The target is the 5' nucleotidase, deoxy (pyrimidine), type C protein (NT5C) from Prevotella ruminicola.

Target sequence: MGKKEFNMDRYLFLDFDGVLNTGKYAKQMAQEGIDPFDEFGAMFDPEAIANLEHIVEQTECKIILSTTWRNEGIMRMRELWKGRSLPGEIFSMTPILLSTSFQDAMNGEMMGMPLREAKALEINAWLYQNAGKDYRYVILDDEDYFFPKQQEHLVLTDEKEGLAEQKAQKAIWILNS

Starting minibinder: GMTEAEKTHIDLLIFAESELLGVYADRNKFSPEKREKKREAVEKLEGAKGSTPEVIAKIVKEFLRSVA

Structure prediction before any mutation:
């Protein structure tokens, strides 16, 4: 029996844009005359979904949504997962921290610069509220606005390719190490 | 009194503001004097549990003024 079965929570913080939906697949759909949207939004790349399934199978990770799609609410996200027959289950989502007093003051004082680290902050907030003593986590995102201490947890995708096989292998390595 | 949702929101806001003060201090390479001001502001934020967003905003604005 593997040791990973007994005592380690493994969290996958999952973005959609540039991770599950990809420039490669959007181009393919356009060339084939296929509608790139359904009632939920942009269609996901089947290769990215197969690789997500592989991560879930190899790690038994809990999926925590970090995507802006989560603004629709967790019930809508679970409808998406079921409706598109996506792998694993949506365990949770990060809190939505779009504005803070610091950010509002800086925007008013410093020419309205947005908080680029919003996802980084939201992930740390989720871990603060929910993680126990022993856990591992990975972040799947196509943009690197993450804090220095999060860098060893980041699997950065190319938005054209998304969650390619090599990226999935890196995520598995992070979650199982 | 405050609902559980409001209490959770205030706790998250305090956490978020404290993190951002740290990011700001690091980006601006705060002197030891300014890092002490940041520490004091974080302490005030931690003491503001159960307060209002306005109290938290005042703490943040006073901090930003003090390190300008």
């Amino acid at each position: 029996m593997g040791k990973k079965e007994f005592n380690m929570d493994r969290y996958l913080f999952l973005d959609f844009d540039g991770v599950l939906n990809t420039g490669k697949y959007a181009k393919q759909m356009a060339q084939e005359g296929i509608d790139p949207f359904d009632e939920f939004g942009a269609m996901f790349d089947p290769e990215a979904i197969a690789n997500l399934e592989h991560i879930v199978e190899q790690t038994e990770c809990k999926i925590i949504l970090s995507t802006t799609w989560r603004n629709e609410g967790i019930m809508r996200m679970r409808e998406l997962w079921k409706g598109r027959s996506l792998p694993g289950e949506i365990f949770s989502m990060t809190p939505i921290l779009l504005s803070t007093s610091f950010q509002d003051a800086m925007n008013g004082e410093m020419m309205g610069m947005p908080l680029r680290e919003a996802k980084a902050l939201e992930i740390n907030a989720w871990l603060y509220q929910n993680a126990g003593k022993d856990y591992r986590y990975v972040i799947l995102d196509d943009e690197d606005y993450f804090f220095p201490k999060q860098q060893e947890h980041l699997v950065l995708t190319d938005e054209k390719e998304g969650l390619a096989e090599q990226k999935a292998q890196k995520a598995i390595w992070i979650l199982n190490s | 009194g405050m609902t559980e949702a409001e209490k959770t929101h205030i706790d998250l806001l305090i956490f978020a503001e404290s993190e951002l003060l740290g990011v700001y201090a690091d980006r601006n390479k705060f002197s030891p004097e300014k890092r002490e001001k940041k520490r004091e502001a974080v302490e005030k934020l931690e003491g503001a549990k159960g307060s209002t967003p306005e109290v938290i905003a005042k703490i943040v604005k006073e901090f930003l003024r003090s390190v300008a």

All structures and changes in binding described here were predicted by computation, not measured.

With T8A/E17N/L20F in place, the first candidate was predicted to underperform the starting design. It had no reliable pose. In the starting binder's first helix, Thr8 only grazed the target's Gln129, but Glu17 hydrogen-bonded to target Ser101 and the backbone of Phe102, and Leu20 lay against Thr100, Phe102, Leu115 and Leu121. A shorter side chain at 17 or a stiff ring at 20 may have disturbed that fit.

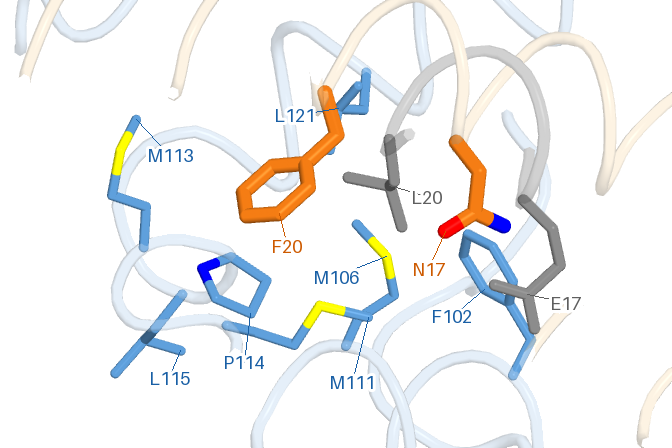
L20F and E17N near target Phe102, Leu115 and Leu121, with old side chains in gray, new ones in orange and target residues in blue. Dashes in these pictures mark polar contacts in a single prediction; the description keeps to bonds found in a majority of the models.

The L13A/E17P/L64N variant was also built from the starting design, still the current lead, and was predicted to be a far weaker binder. Again the model could not place it with confidence. The binder's Leu13 had touched target Thr100, and Leu64, on the third helix, had covered Phe102 and Met106. Trimming one leucine, making the other polar and putting proline inside a helix were all plausible causes.

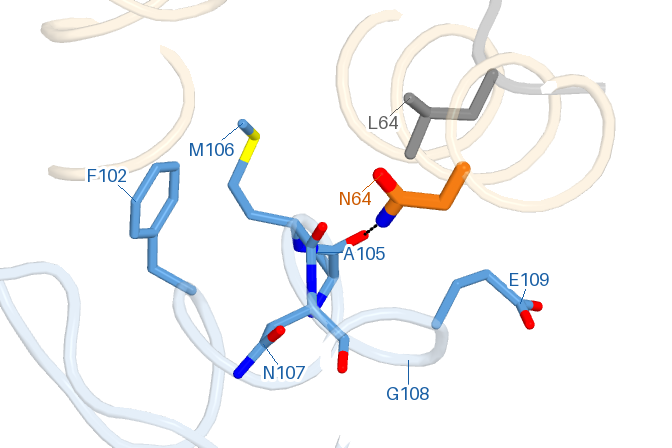
L64N beside target Phe102, Ala105 and Met106.

The binder bearing L21F/V23A/V60A fell behind the current lead in the prediction. Ala23 still reached the target's Phe147, as valine had. However, Ala60 gave up valine's packing on Ser101 and Phe102, and Phe21 lost leucine's faint touch on Phe102. Less cover for that hydrophobic ring may have outweighed a new contact between binder Leu12 and target Leu97.

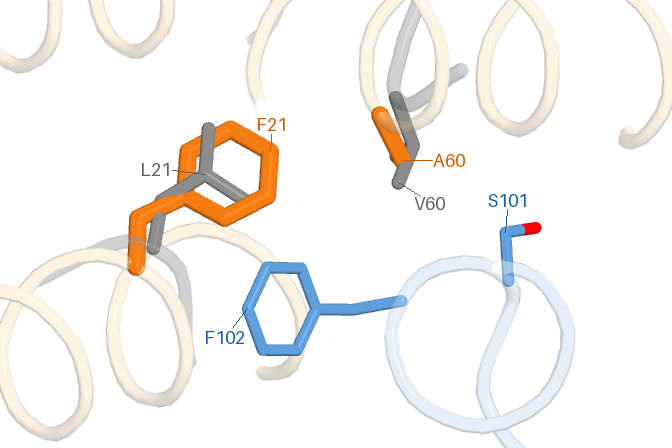
V60A and L21F with target Ser101 and Phe102.

For F15Y/A16I/E19L, the computed effect on binding was strongly unfavorable, and no dependable pose emerged. The binder's Phe15 had rested on target Asn124, Ala125 and Tyr128. Ala16 and Glu19 had both met Leu121, with the glutamate also hydrogen-bonding to Asn124. Added bulk at 15 and 16 may have crowded this target helix, while leucine could not supply the hydrogen bond.

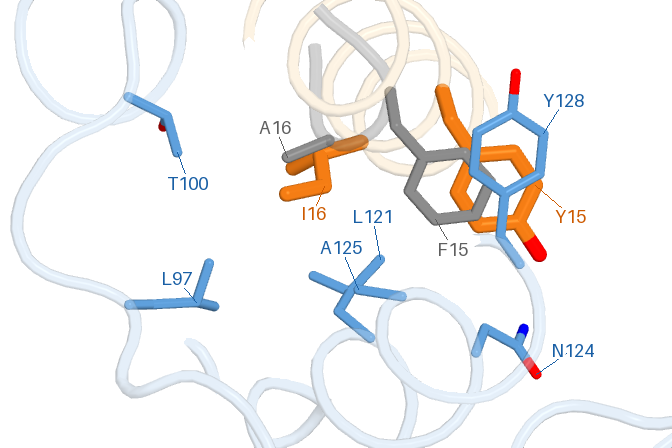
F15Y and A16I near target Leu121, Asn124, Ala125 and Tyr128.

With E17K/R27F/A57S in place, the binder was predicted to underperform the current lead by a wide margin. Its position on the target was uncertain. Lysine could not accept the hydrogen bonds Glu17 had made, and phenylalanine could not replace the salt bridge from Arg27 to the target's Glu117. Ala57 had only brushed target Ser101, making the first two changes the likelier suspects.

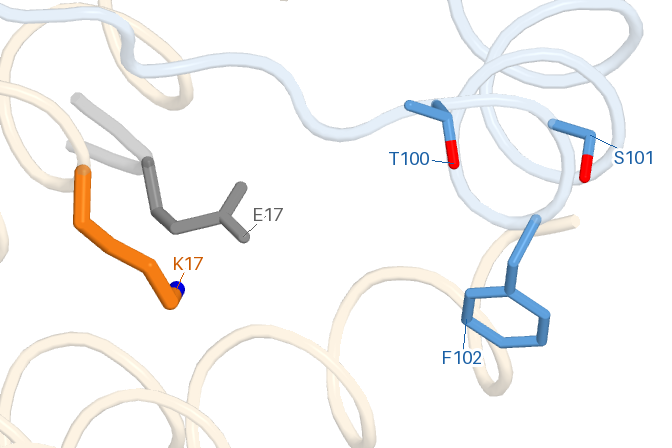
E17K beside target Thr100, Ser101 and Phe102.

The L21F/Y24W/A57L variant came out as a weaker predicted binder than the current lead. None of its enlarged side chains held a steady contact with the target, whereas Tyr24 had packed on target Phe102 and Met106. Binder Leu12 and Leu64 picked up target Leu97 and Met110, respectively, but Glu17 lost Thr100. The extra hydrophobic bulk seemed to find nowhere useful to sit.

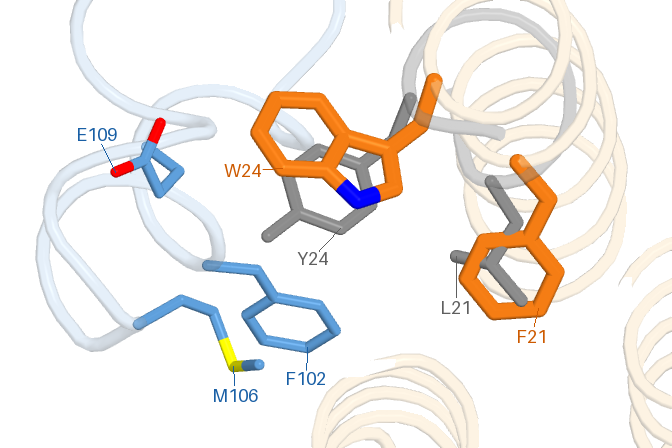
Y24W and L21F near target Phe102 and Met106.

The binder bearing Y24V alone was computed to underperform the current lead, and its pose was unresolved. Valine was probably too short to reach the target's Phe102 and Met106 as tyrosine had, and its branched shape is also less suited to a helix.

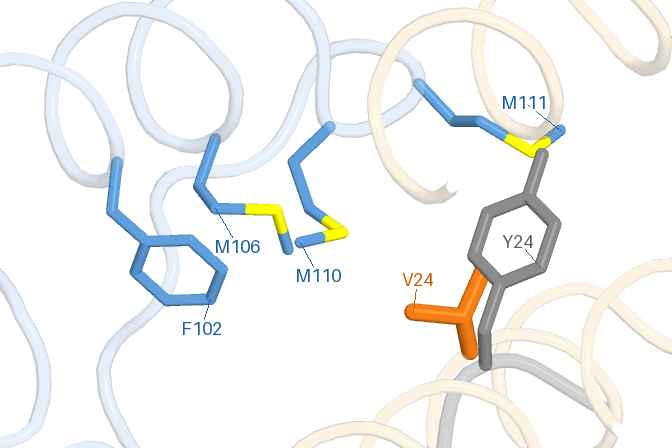
Y24V with target Phe102, Met106, Met110 and Met111.

The predicted effect of D11E/L20W on binding was favorable, and this candidate became the current lead. The binder shifted on the target. Trp20 kept leucine's contact with target Leu121 but traded Thr100, Phe102 and Leu115 for Pro114, while Glu11 just reached Tyr128, which aspartate had not. Binder Glu17 moved from target Thr100 and the Ser101 backbone to Gly112 and the Met113 backbone. The broad indole may have suited a different seat against this loop, although the two substitutions were not tested separately.

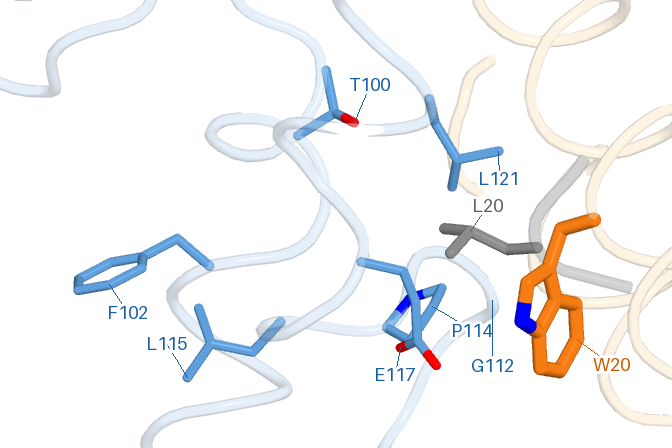
L20W among target Phe102, Pro114, Leu115 and Leu121.

With V23P/P53E in place, the binder was expected to bind far less well than the current lead, and it could not be reliably placed. Val23 had packed on the target's Phe147, while Pro53 had no lasting target contact. Proline lacks the backbone hydrogen that a helix needs, so it may have distorted the first helix just beyond Trp20.

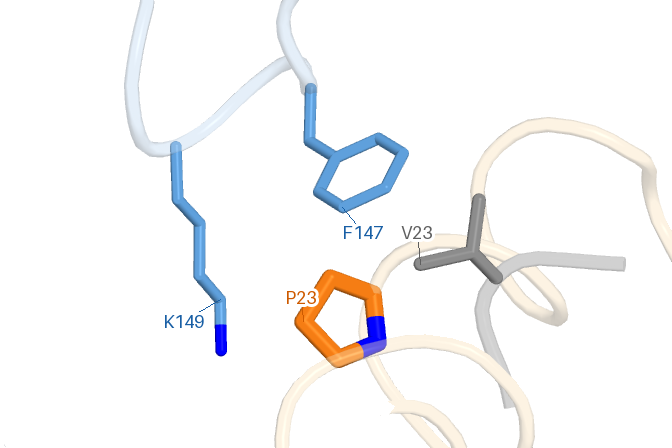
V23P, with the variant laid onto the earlier design's pose, near target Phe147 and Lys149.

The A57E variant was built from the current lead and was the stronger predicted binder, so it took over. Curiously, alanine had touched the target's Met111, while glutamate made no steady contact. The pose moved again: binder Leu12 gained target Ala125, Leu13 gained Leu97, and Glu17 left Gly112 and Met113 for a salt bridge with Arg116. The benefit may have come from this repositioning, since no direct contact explained it.

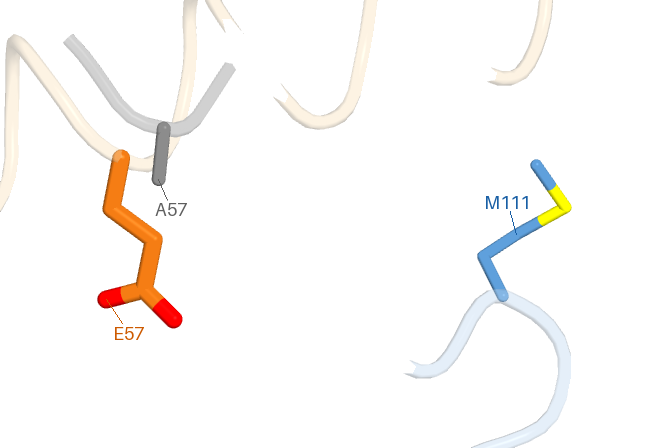
A57E and target Met111.

The binder bearing Y24F underperformed the current lead in the model. Tyr24 had by now settled against the target's Pro114, and phenylalanine did not keep that contact. The hydroxyl may have helped the ring sit there in this particular pose, though it made no identified hydrogen bond.

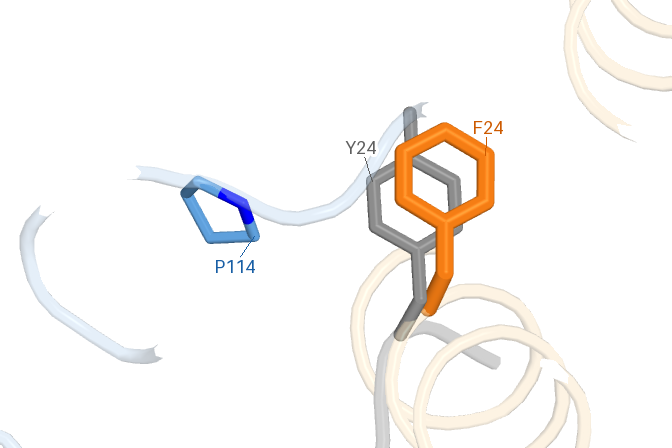
Y24F beside target Pro114.

For A16G/E17L/A68K, the computed effect on binding was favorable, and all three substitutions were carried forward. Leu17 exchanged the salt bridge with target Arg116 for packing on Phe102. Gly16 barely met Leu121, and Lys68, unlike the alanine before it, hydrogen-bonded to the backbone of Met111. As the binder shifted, Trp20 left target Pro114 and Arg116, packed on Met106 and Leu115, and hydrogen-bonded to Glu117. That arrangement suits tryptophan, with its greasy face and single hydrogen-bond donor, and may explain some of the gain.

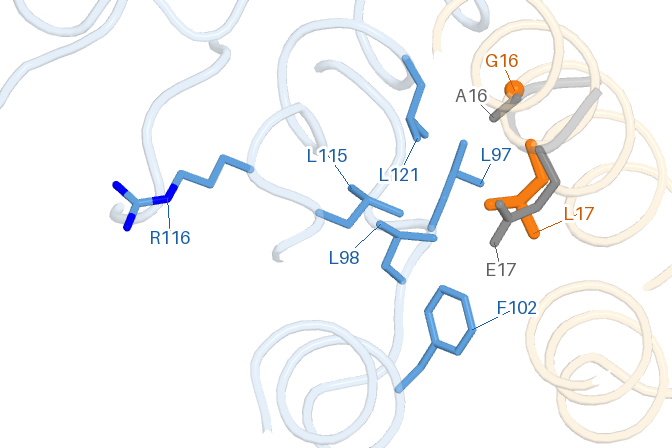
E17L and A16G near target Leu97, Phe102, Arg116 and Leu121.

With T8I/V23Y/Y24F in place, the binder was predicted to outperform the current lead and replaced it. Val23 had packed only on the target's Phe147, whereas Tyr23 also lay against Pro148 and Glu117 and hydrogen-bonded to the latter. Ile8 grazed Gln129 just as threonine had. Phe24 retained tyrosine's contact, now with Met113, so a substitution that had hurt alone was tolerated in this new setting. The contacts pointed to Tyr23 as the likeliest contributor, but no candidate isolated it.

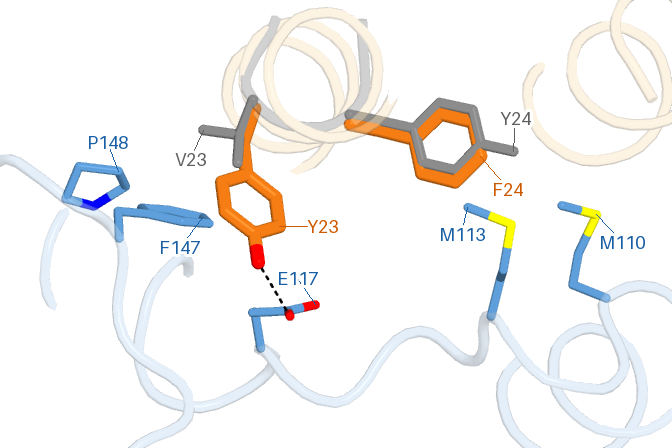
V23Y and Y24F with target Met113, Glu117, Phe147 and Pro148.

The E57D variant, built from that design, was a far weaker predicted binder and was dropped. In the current lead, Glu57 had come to hydrogen-bond with the target's Ser99, including its backbone, while packing on Phe102. Aspartate kept only the packing. Binder Glu11 also lost its packing on target Tyr128, and Leu17 lost Leu98. The charge was unchanged, which suggested that reach mattered.

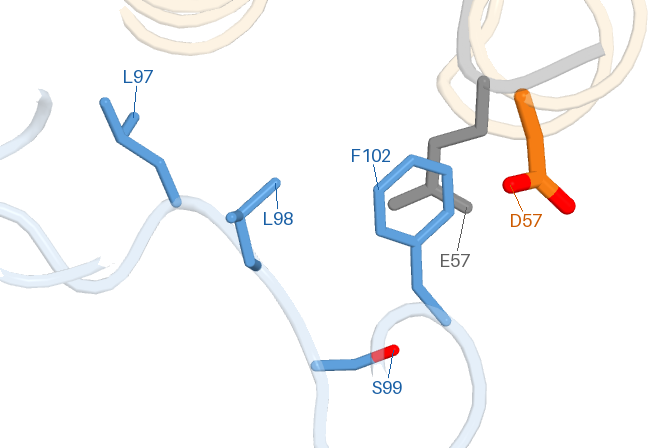
E57D near target Ser99 and Phe102.

The binder bearing L13F/N28V was predicted to fall well short of the current lead. Yet Phe13 extended leucine's contact with target Leu97 to Leu98 and Phe102, and Val28 reached Met113, where asparagine had no steady partner. Binder Leu17 did lose Leu98, perhaps displaced by the new ring, but the contacts did not account for so large a drop.

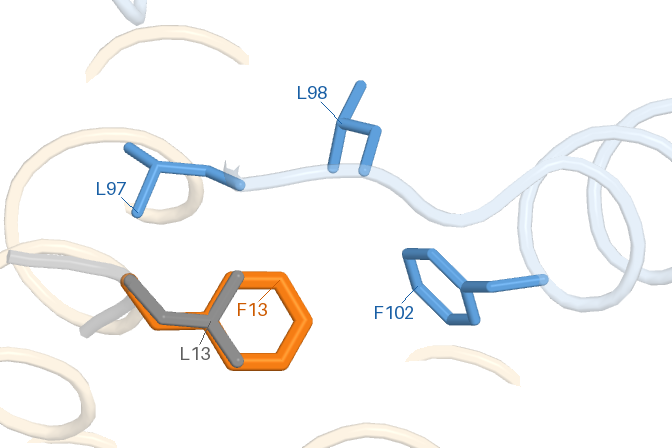
L13F against target Leu97, Leu98 and Phe102.

The computed effect of F24M/E57Q on binding was roughly neutral, leaving the current lead in place. Met24 packed on the target's Met113 as phenylalanine had. Gln57 stayed on Phe102 but lost the Ser99 hydrogen bonds, and packing by binder Glu11, Leu17 and Val60 thinned. Aspartate had lost the same bonds and fared far worse, so side-chain length may have mattered more than those bonds, unless Met24 compensated.

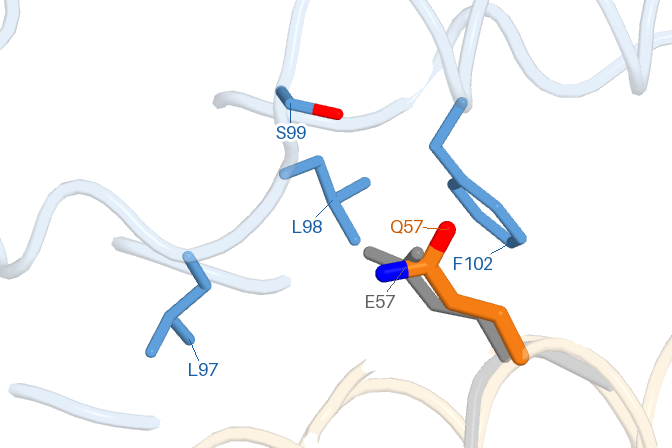
E57Q near target Leu98, Ser99 and Phe102.

With L12Y in place, the binder was predicted to underperform the current lead substantially. Leu12 had nestled among the target's Pro95, Leu97, Ala125, Tyr128 and Gln129. Tyrosine kept most of these and added a hydrogen bond to Asn130, but it lost Tyr128, as did neighboring binder Glu11. The larger ring probably fitted this hollow poorly, and the new bond did not make up for it.

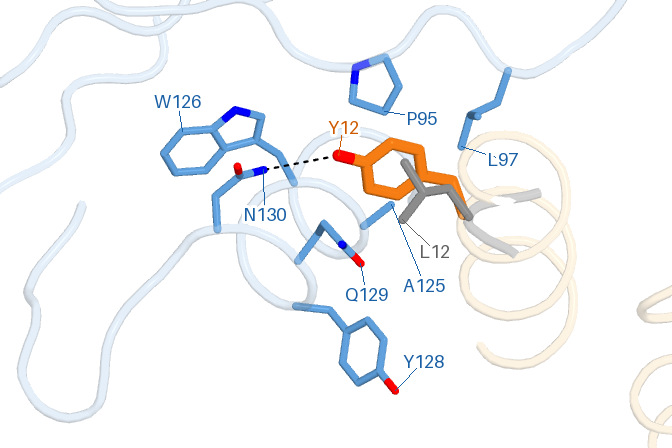
L12Y among target Pro95, Leu97, Ala125, Tyr128 and Asn130.

The best design overall was therefore the candidate that added T8I/V23Y/Y24F to the earlier D11E/L20W, A57E and A16G/E17L/A68K. It had a confidently modelled interface and was predicted to bind far better than the start.

Final sequence: GMTEAEKIHIELLIFGLSEWLGYFADRNKFSPEKREKKREAVEKLEGAKGSTPEVIEKIVKEFLRSVK

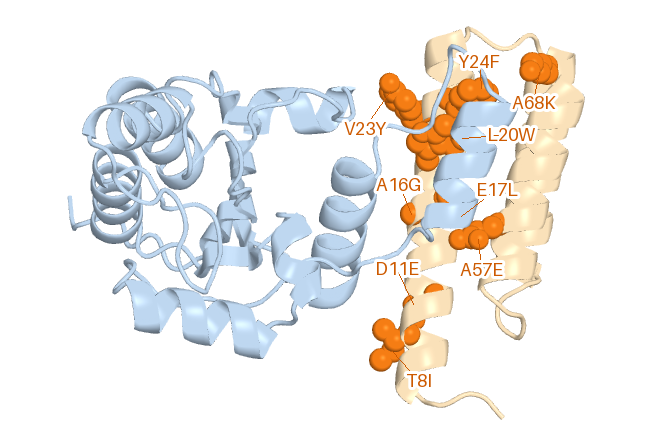
The whole final complex, with the target in pale blue, the binder in pale orange and side chains that differ from the start as orange spheres.

For this target, the predictions favored a first helix with well-fitted hydrophobic side chains. That meant leucine at binder position 12 between target Pro95, Leu97 and Tyr128, leucines at 13 and 17 along Leu97, Leu98 and Phe102, and phenylalanine at 15 against Asn124, Ala125 and Tyr128. Aromatics able to donate a hydrogen bond suited positions 20 and 23, where tryptophan and tyrosine both packed on target Phe147 and bonded to Glu117. Binder Arg27 paired with that same glutamate, while Glu11 and Glu19 bonded to target Tyr128 and Asn124. Position 24 accepted phenylalanine, and apparently methionine, against target Met113.

On the third helix, the predictions favored a long polar side chain at 57, with glutamate reaching target Ser99, alongside Val60 and Leu64 to cover target Phe102 and Met106. They argued against tyrosine at 12 and aspartate at 57 and, less directly because other substitutions came along, against phenylalanine at 13, prolines within the first helix, and small or polar replacements at 60 and 64. Extra contacts alone did not ensure better predicted binding, and a substitution's value could change once the binder had shifted.